Side-chain edits in a minibinder against a Bacteroidales cyclic nucleotide-binding protein

The target was a cyclic nucleotide-binding domain-containing protein from Bacteroidales, or possibly one domain of it.

Target sequence: MAELNDFMTRIDMSLLNDYVAANGRSAVYAKGESIVQQGSLCRYVGVIKSGYFKYMALNSKGQEVVTGFSFEGEVVTDYVQGFLYGQPSLTSIVAGCDAEVQRVSVEDARRFIIERNPGFVAEVSSNLLQEAYCRYLNILVKTPAERFHELVSRYPGVIHNLPIQEIASYLGISRRQLHRIREAESAADTSECEDI

The binder was a helical miniprotein of 80 residues.

Starting sequence: QMALLRRVQQEADEAREILDERWDSMSPEEQEAKRPDFLKRKRNLRIAKKEVRDAVDAGKPEEAEKAAANFEKVKKKALQ

Folding the sequences together gives this model.
Amino acid sequence: MAELNDFMTRIDMSLLNDYVAANGRSAVYAKGESIVQQGSLCRYVGVIKSGYFKYMALNSKGQEVVTGFSFEGEVVTDYVQGFLYGQPSLTSIVAGCDAEVQRVSVEDARRFIIERNPGFVAEVSSNLLQEAYCRYLNILVKTPAERFHELVSRYPGVIHNLPIQEIASYLGISRRQLHRIREAESAADTSECEDI
Amino acid sequence: QMALLRRVQQEADEAREILDERWDSMSPEEQEAKRPDFLKRKRNLRIAKKEVRDAVDAGKPEEAEKAAANFEKVKKKALQ
């Protein structure tokens, strides 16, 4: 499981994962293909068998901004709008590489969860809220370099495992800004003087 | 040019639905055997659609029409 989403390890996902494994069907996604496009209703809850997905939205300039990731073994769906409220997704969910997902309909998954573990929704929602709130505050109160440092601390393999453009977008900066931050971090690690 | 892009997007969505339905109709053994081919068809559709979008966004109407004609060829091949 990817370290980026380790906040989810506090939640027992086995009941949902087992349901999707037993009742779902395989779907394949080519790199760049969407499970849901922004503004559409997400029809599926999936468990990622291979590959990864990115969550993204368009900013006011029409540029794609990455808001999150789901990796192999994790659930992929529009939880907030689609699963909870039956409303159109605020993000697109896009295959970052060729991927395979075992998936069920959102309606079937919701019915199963409500019948078998009604406390699950509260547990997942509170964990996601806390993570989203922390991320929201960090964007407002931390520098890009501080956010990058924290990302690498949480996910030391991030630079090797994800395209640099997606990492930069996730941090809310340009690829060039990220490159400059990485160079500055390297210099600080080997020198006590950064003002040169 | 927006009308052209909208048409191509709709046709790409329809083609993807057809491919997904075919995939759903296959046994697990057929799915495994045909996985590379289905991924290739989906990839080719996405690339051809992107070429239309890029030409429209760049304000290049002759390139957009050429890319749309290519998309139609790619779509027909993907659905064979």

The site centred on a target strand running from Arg25 to Tyr29 and on the following loop, Ala30 to Ser34. It offered exposed backbone, a small nonpolar patch around Val28, and the acidic side chains of Glu33, Asp98 and Glu100. In the starting design, the binder's first helix presented Arg16, Asp20, Trp23 and Asp24 to this surface, and its second presented Arg35, Leu39, Lys42, Arg43 and Arg46.

All structures and binding effects described here were computed, and none was measured in an experiment. Each variant was made by editing the current lead, the best binder up to that point, and was compared with it.

Variant 1. K42R was predicted to weaken binding greatly. On the binder's second helix, Lys42 had donated a hydrogen bond to the backbone of target Val28 while lying against target Glu33 in a salt bridge. With arginine, the binder could not be placed reliably. Since the charge was conserved, the larger, flat guanidinium group probably fitted poorly where a compact amine had served both partners.

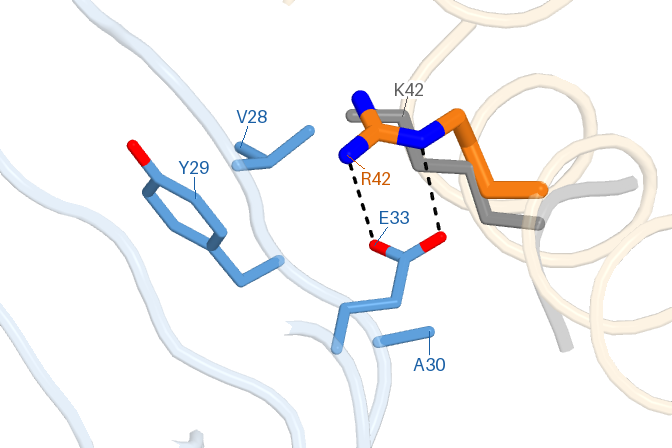
The K42R edit near target Val28 and Glu33, with the old side chain in gray, the new one in orange and target residues in blue. In every panel, a dashed line is a polar contact in that particular model; some don't hold up in repeat predictions, and the text doesn't count them.

Variant 2. With W23Y, R35G and L39M together, predicted binding was sharply reduced. All three original side chains had rested on target Val28. Binder Trp23 had also hydrogen-bonded to the target's Ser26 backbone, and binder Arg35 had paired with target Glu100. No dependable bound arrangement emerged. Disturbed packing around Val28 was a plausible cause, as was a helix loosened by glycine, but the edits could not be judged separately.

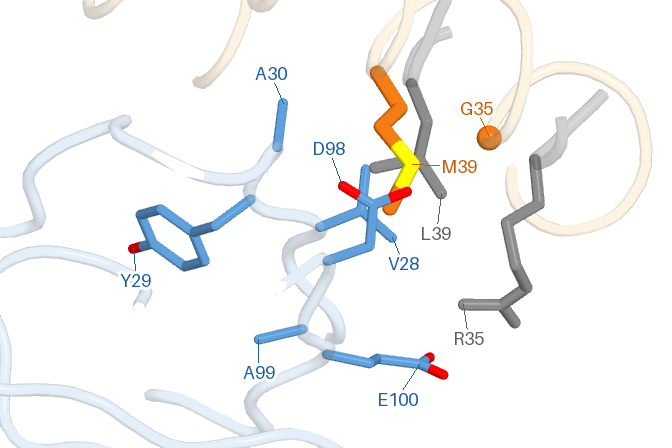
L39M and R35G beside target Val28, Ala30, Asp98 and Glu100.

Variant 3. The combination of R35A, L39K and R46E was far inferior by the score. It removed the salt bridge to target Glu100, put a charge where leucine had covered target Val28 to Ala30, and replaced the arginine that had bonded to the backbone of target Lys31. The binder's position became uncertain, and any of these second-helix changes might have contributed.

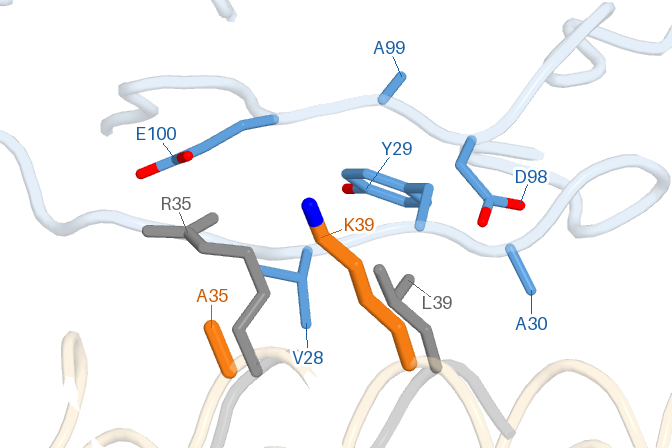
L39K and R35A with target Val28 to Ala30 and Asp98 to Glu100.

Variant 4. R46A alone was predicted to strengthen binding, and this variant became the current lead. Binder Arg46 had lain over target Gly32 and hydrogen-bonded to the backbone of target Lys31, whereas alanine only grazed that loop. Meanwhile, binder Lys42 gained packing against target Val28. The hydrogen bond was evidently dispensable, and a small side chain may have let the helix settle more comfortably.

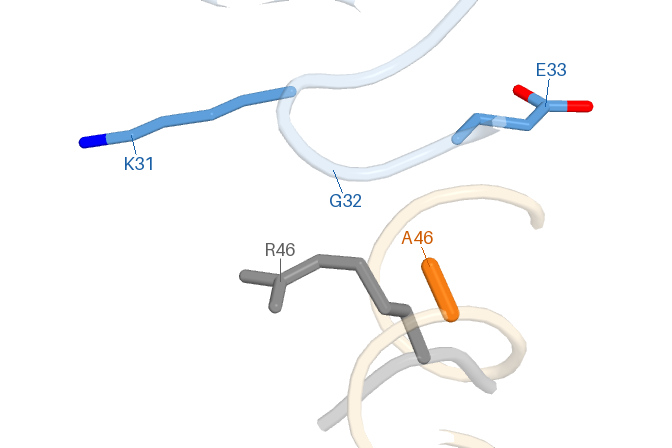
R46A opposite target Lys31, Gly32 and Glu33.

Variant 5. Predicted binding was reduced by A46Y, R53Y and D57M. Binder Tyr46 lay against target Lys31 and Gly32, but neither Tyr53 nor Met57, farther along the second helix, found a lasting partner. Salt bridges from binder Glu17 to target Arg43 and from binder Asp20 to target Arg103 disappeared, as did the contact of binder Leu39 with target Ala30. Renewed bulk at position 46 may have shifted the binder, although that edit was not tested alone.

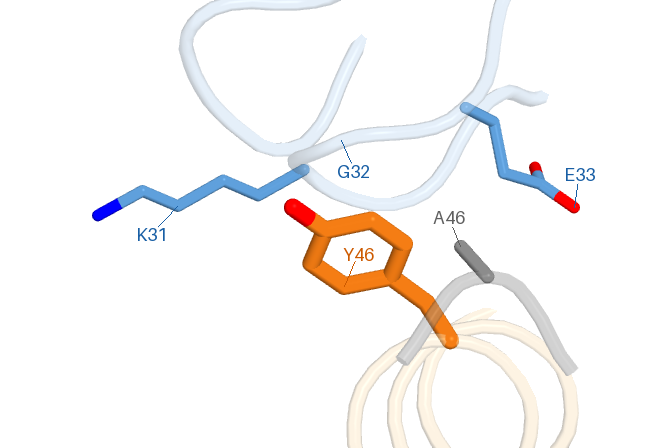
A46Y beside the target loop from Lys31 to Glu33.

Variant 6. D24Y, L39H and R43V were together predicted to weaken binding severely. In the current lead, binder Asp24 and Arg43 had formed salt bridges with target Arg25 and Asp98, respectively, and binder Leu39 had covered target Val28, Ala30 and Asp98. The variant had no well-defined placement. Removing both charges while setting a polar ring on the nonpolar patch could have accounted for this.

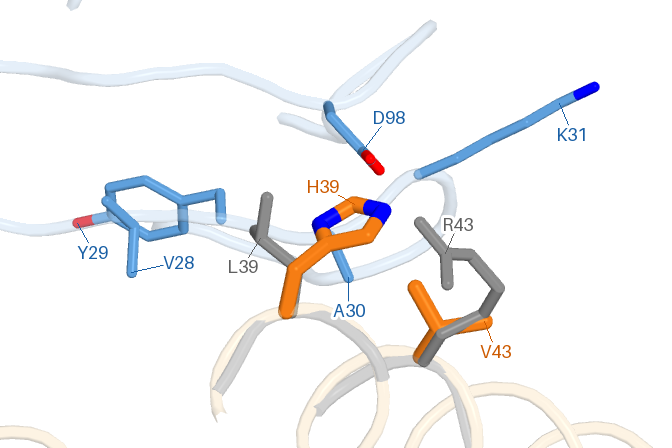
L39H and R43V near target Val28, Ala30 and Asp98, with the variant laid onto the earlier design's pose.

Variant 7. The charge reversal R16E greatly reduced predicted binding. Arg16, on the binder's first helix, had leaned against target Glu33, and with glutamate there the complex could not be modelled with confidence. Repulsion between neighbouring carboxylates was the simplest interpretation.

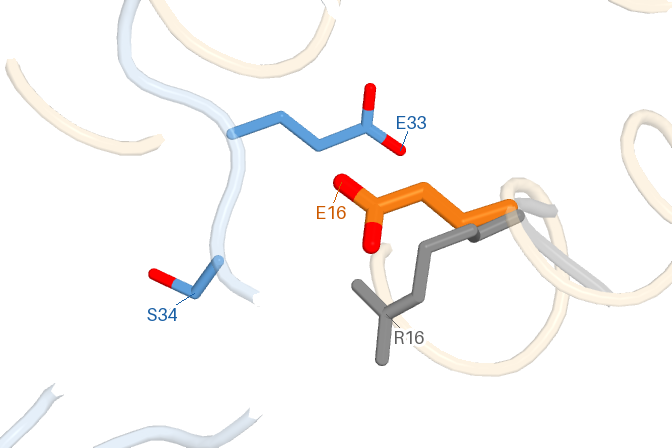
R16E near target Glu33 and Ser34, with the variant superimposed on the earlier design's pose.

Variant 8. W23V gave a variant far inferior by the score. Binder Trp23 had both hydrogen-bonded to target Ser26 and covered target Val28, and without it no reliable binding mode was found. Valine is nonpolar but lacks the reach, broad face and NH donor of an indole, and it is less suited to a helix. Hydrophobic character alone therefore seemed insufficient here.

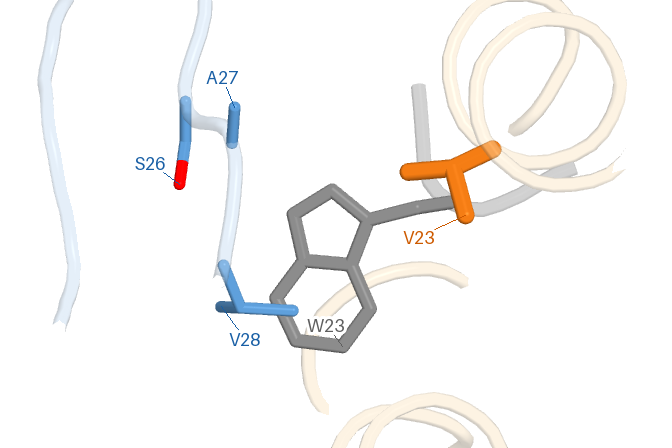
W23V alongside target Ser26, Ala27 and Val28.

Variant 9. When W23Q, D24E and K42Y were combined, predicted binding was much reduced. Binder Glu24 preserved the salt bridge to target Arg25, but Gln23 scarcely reached target Val28 and made no hydrogen bond to target Ser26. Binder Tyr42 still lay against target Val28 and Glu33, without lysine's backbone hydrogen bond or salt bridge. Binder Arg16 took up both interactions, while approaching the like charge of target Arg103. That rearrangement apparently did not make up for the losses.

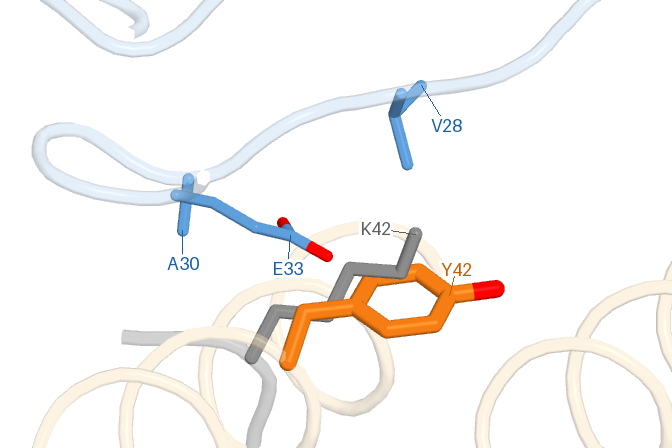
K42Y among target Val28, Ala30 and Glu33.

Variant 10. D57Y was predicted to strengthen binding greatly, and it joined R46A in the current lead. The aspartate, far along the binder's second helix, had made no persistent contact. Tyrosine reached target Leu58, Lys61 and Gly62, where its ring probably benefited from the leucine side chain, the lysine's methylene groups and the open backbone at glycine. Elsewhere, binder Ala46 settled onto target Gly32 and binder Lys49 gained a hydrogen bond to target Gln37, while binder Lys42 lost its packing against target Val28.

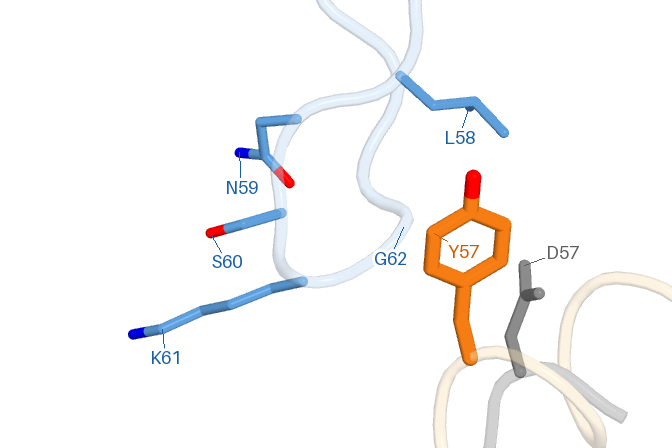
D57Y with the target segment from Leu58 to Gly62.

Variant 11. After D13E, predicted binding was essentially unchanged. Asp13, on the binder's first helix, had only brushed target Ser40, and the longer glutamate held no consistent contact. The position appeared to be peripheral.

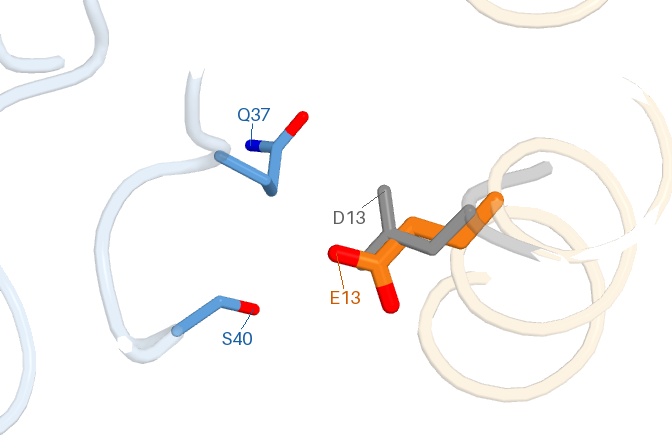
D13E in the vicinity of target Gln37 and Ser40.

Variant 12. E17D was about level with the current lead by the score. The shorter acid on the first helix retained the salt bridge to target Arg43, suggesting that this pairing tolerated either length. Binder Arg16 also came near that target arginine, with no evident net penalty.

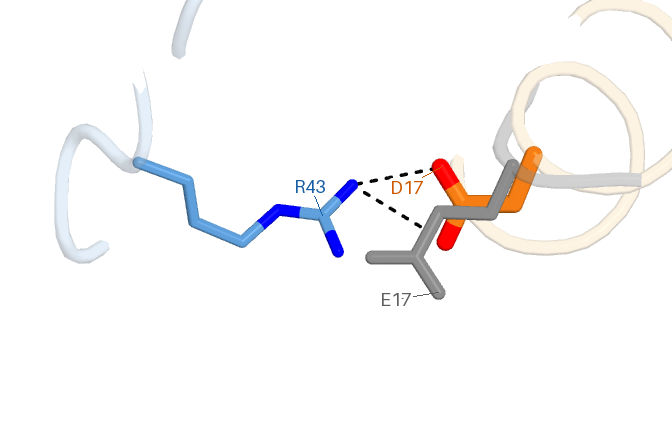
E17D and target Arg43.

Variant 13. L39E, R43V and K50I produced a large reduction in predicted binding. Binder Arg43 and Lys50 had made only glancing contacts in the current lead, whereas Leu39 had sat on target Val28, Ala30 and Asp98. The variant could not be positioned with any certainty. A carboxylate on nonpolar surface and beside another acid was the likeliest difficulty, though the other edits could not be excluded.

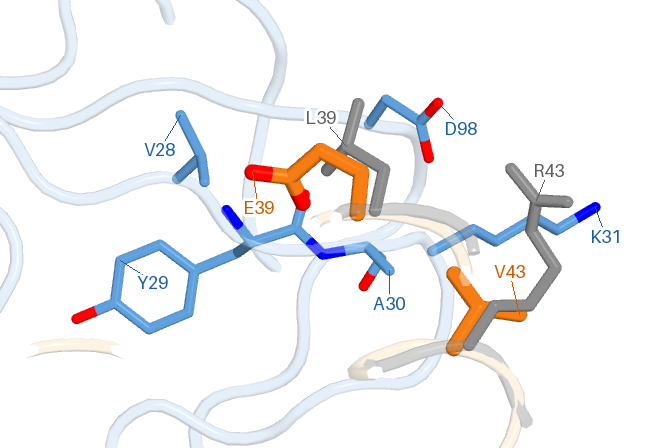
L39E and R43V near target Val28, Lys31 and Asp98, with the variant overlaid on the earlier design's pose.

Variant 14. E17K, L39F and R43E left predicted binding about the same. Binder Phe39 kept leucine's contacts and added target Tyr29, while binder Glu43 lay against target Lys31, close to the like charge of target Asp98. Binder positions 17, 20 and 35 lost their salt bridges to target Arg43, Arg103 and Glu100, and binder Gln9 parted from target Gln37. Either those interactions were worth little or the new packing offset their loss.

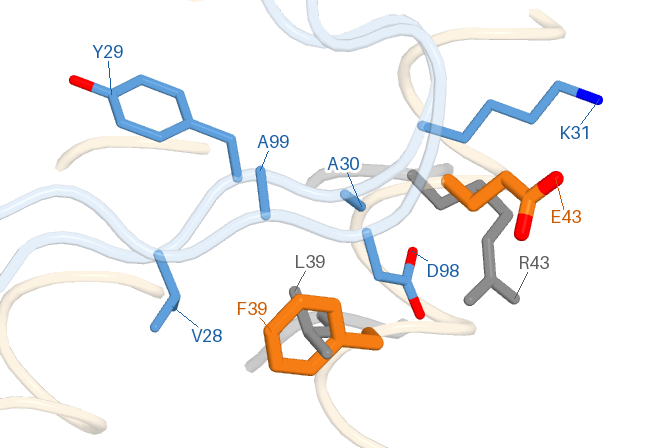
L39F and R43E facing target Val28 to Lys31 and Asp98.

Variant 15. K49Y was predicted neither to strengthen nor to weaken binding appreciably. The second-helix lysine had hydrogen-bonded to target Gln37, which tyrosine merely skimmed, and binder Asp20 now lay near the like-charged target Glu33. The lost bond probably contributed little, as is common where water competes for polar groups.

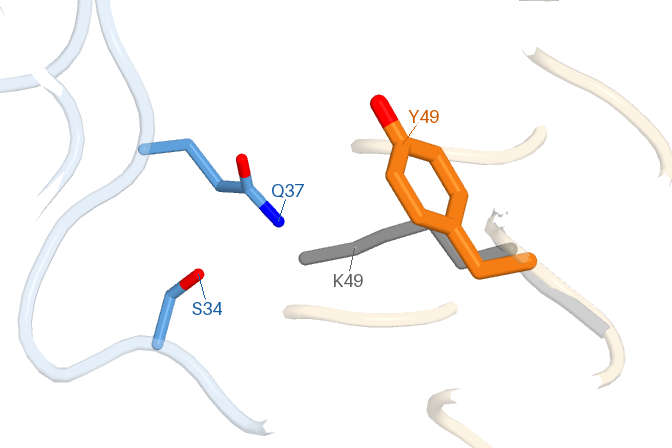
K49Y next to target Ser34 and Gln37.

Variant 16. With D13T, predicted binding was practically unchanged. Threonine gave up the aspartate's faint contact with target Ser40 and formed no stable replacement. Taken with the glutamate variant, this suggested that neither charge nor exact length mattered much at binder position 13.

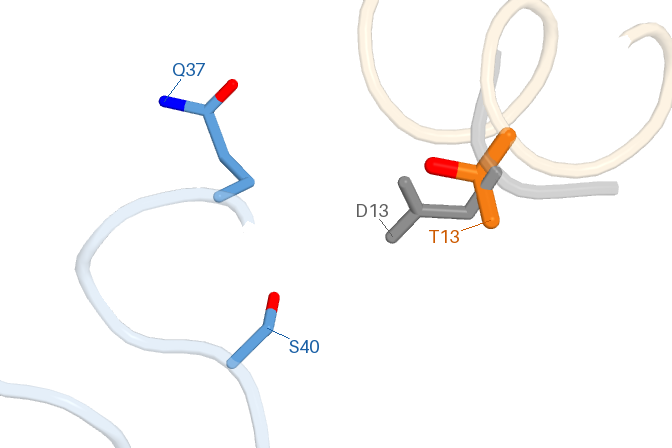
D13T shown with target Gln37 and Ser40.

Variant 17. The variant carrying D20E, D24Y and R53L was inferior by the score. Binder Glu20 kept the salt bridge to target Arg103 but approached target Glu33. Binder Tyr24 spread over target Arg25 and Ser26, hydrogen-bonding to the latter's backbone. Binder Leu53 still met target Leu58 but could not replace arginine's salt bridge to target Glu64, and binder Gln9 lost contact with target Gln37. The electrostatic costs may have outweighed the tyrosine's added contacts.

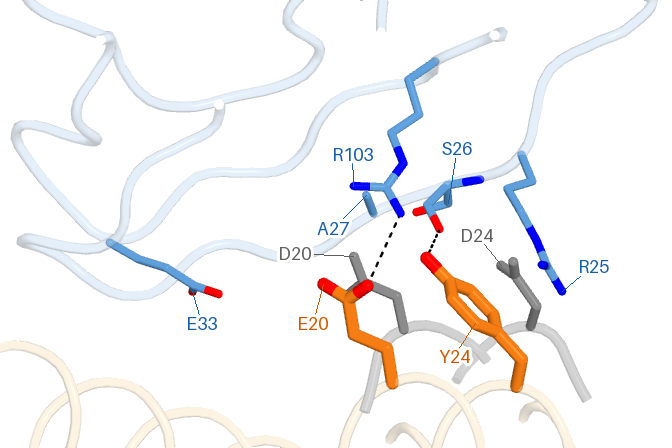
D24Y and D20E with target Arg25, Ser26, Glu33 and Arg103.

Variant 18. Predicted binding was improved by R16N, E17L and F38I, and all three were carried forward. Binder Asn16 rested against target Glu33, where arginine had bonded to the backbone of target Ser34. Binder Leu17 gave up the salt bridge to target Arg43 and lightly touched target Tyr44, while binder Ile38 just reached target Val28, after phenylalanine had made no lasting contact. Binder Leu39 gained packing against target Tyr29, and binder Arg43 a hydrogen bond to the backbone of target Lys31, although binder Asp20 neared target Glu33. The edited residues' own contacts did not explain the gain, which may have come from altered seating of the helices.

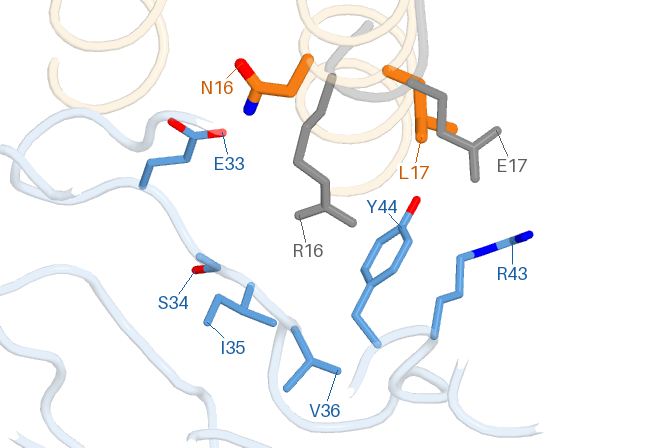
R16N and E17L among target Glu33, Ser34, Arg43 and Tyr44.

The best design overall was variant 18, which carried R16N, E17L, F38I, R46A and D57Y. It was far superior to the start by the score, and its interface was predicted with confidence.

Final sequence: QMALLRRVQQEADEANLILDERWDSMSPEEQEAKRPDILKRKRNLAIAKKEVRDAVYAGKPEEAEKAAANFEKVKKKALQ

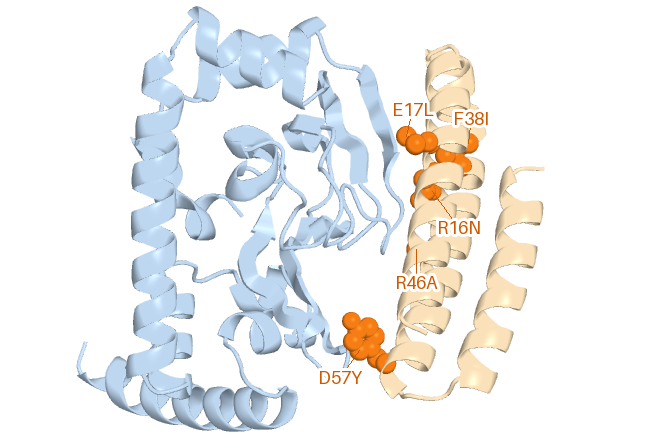
The whole final complex, with the target in pale blue, the binder in pale orange and the side chains that differ from the start as orange spheres.

The predictions favored a binder that covered target Val28 and engaged the backbone around it. Binder position 23 was best served by tryptophan, combining a broad ring with a hydrogen-bond donor, and position 42 by lysine, linking the target's Val28 backbone and Glu33. Position 39 suited leucine and tolerated phenylalanine; methionine, histidine, lysine and glutamate appeared there only in much poorer variants that carried other edits too. Beyond this core, the predictions favored a small residue such as alanine at binder position 46, opposite target Gly32, and especially tyrosine at position 57, against target Leu58 and the adjoining loop.

Binder Asp20, Asp24, Arg35 and Arg53 supplied surrounding salt bridges whose individual worth was not isolated, while positions 13, 17 and 49 accepted varied side chains. The clearest changes to avoid were an acid at binder position 16 beside target Glu33, a small side chain in place of binder Trp23, and replacement of binder Lys42, even by arginine. With less certainty, the predictions also disfavored charge at position 39 and bulk at position 46.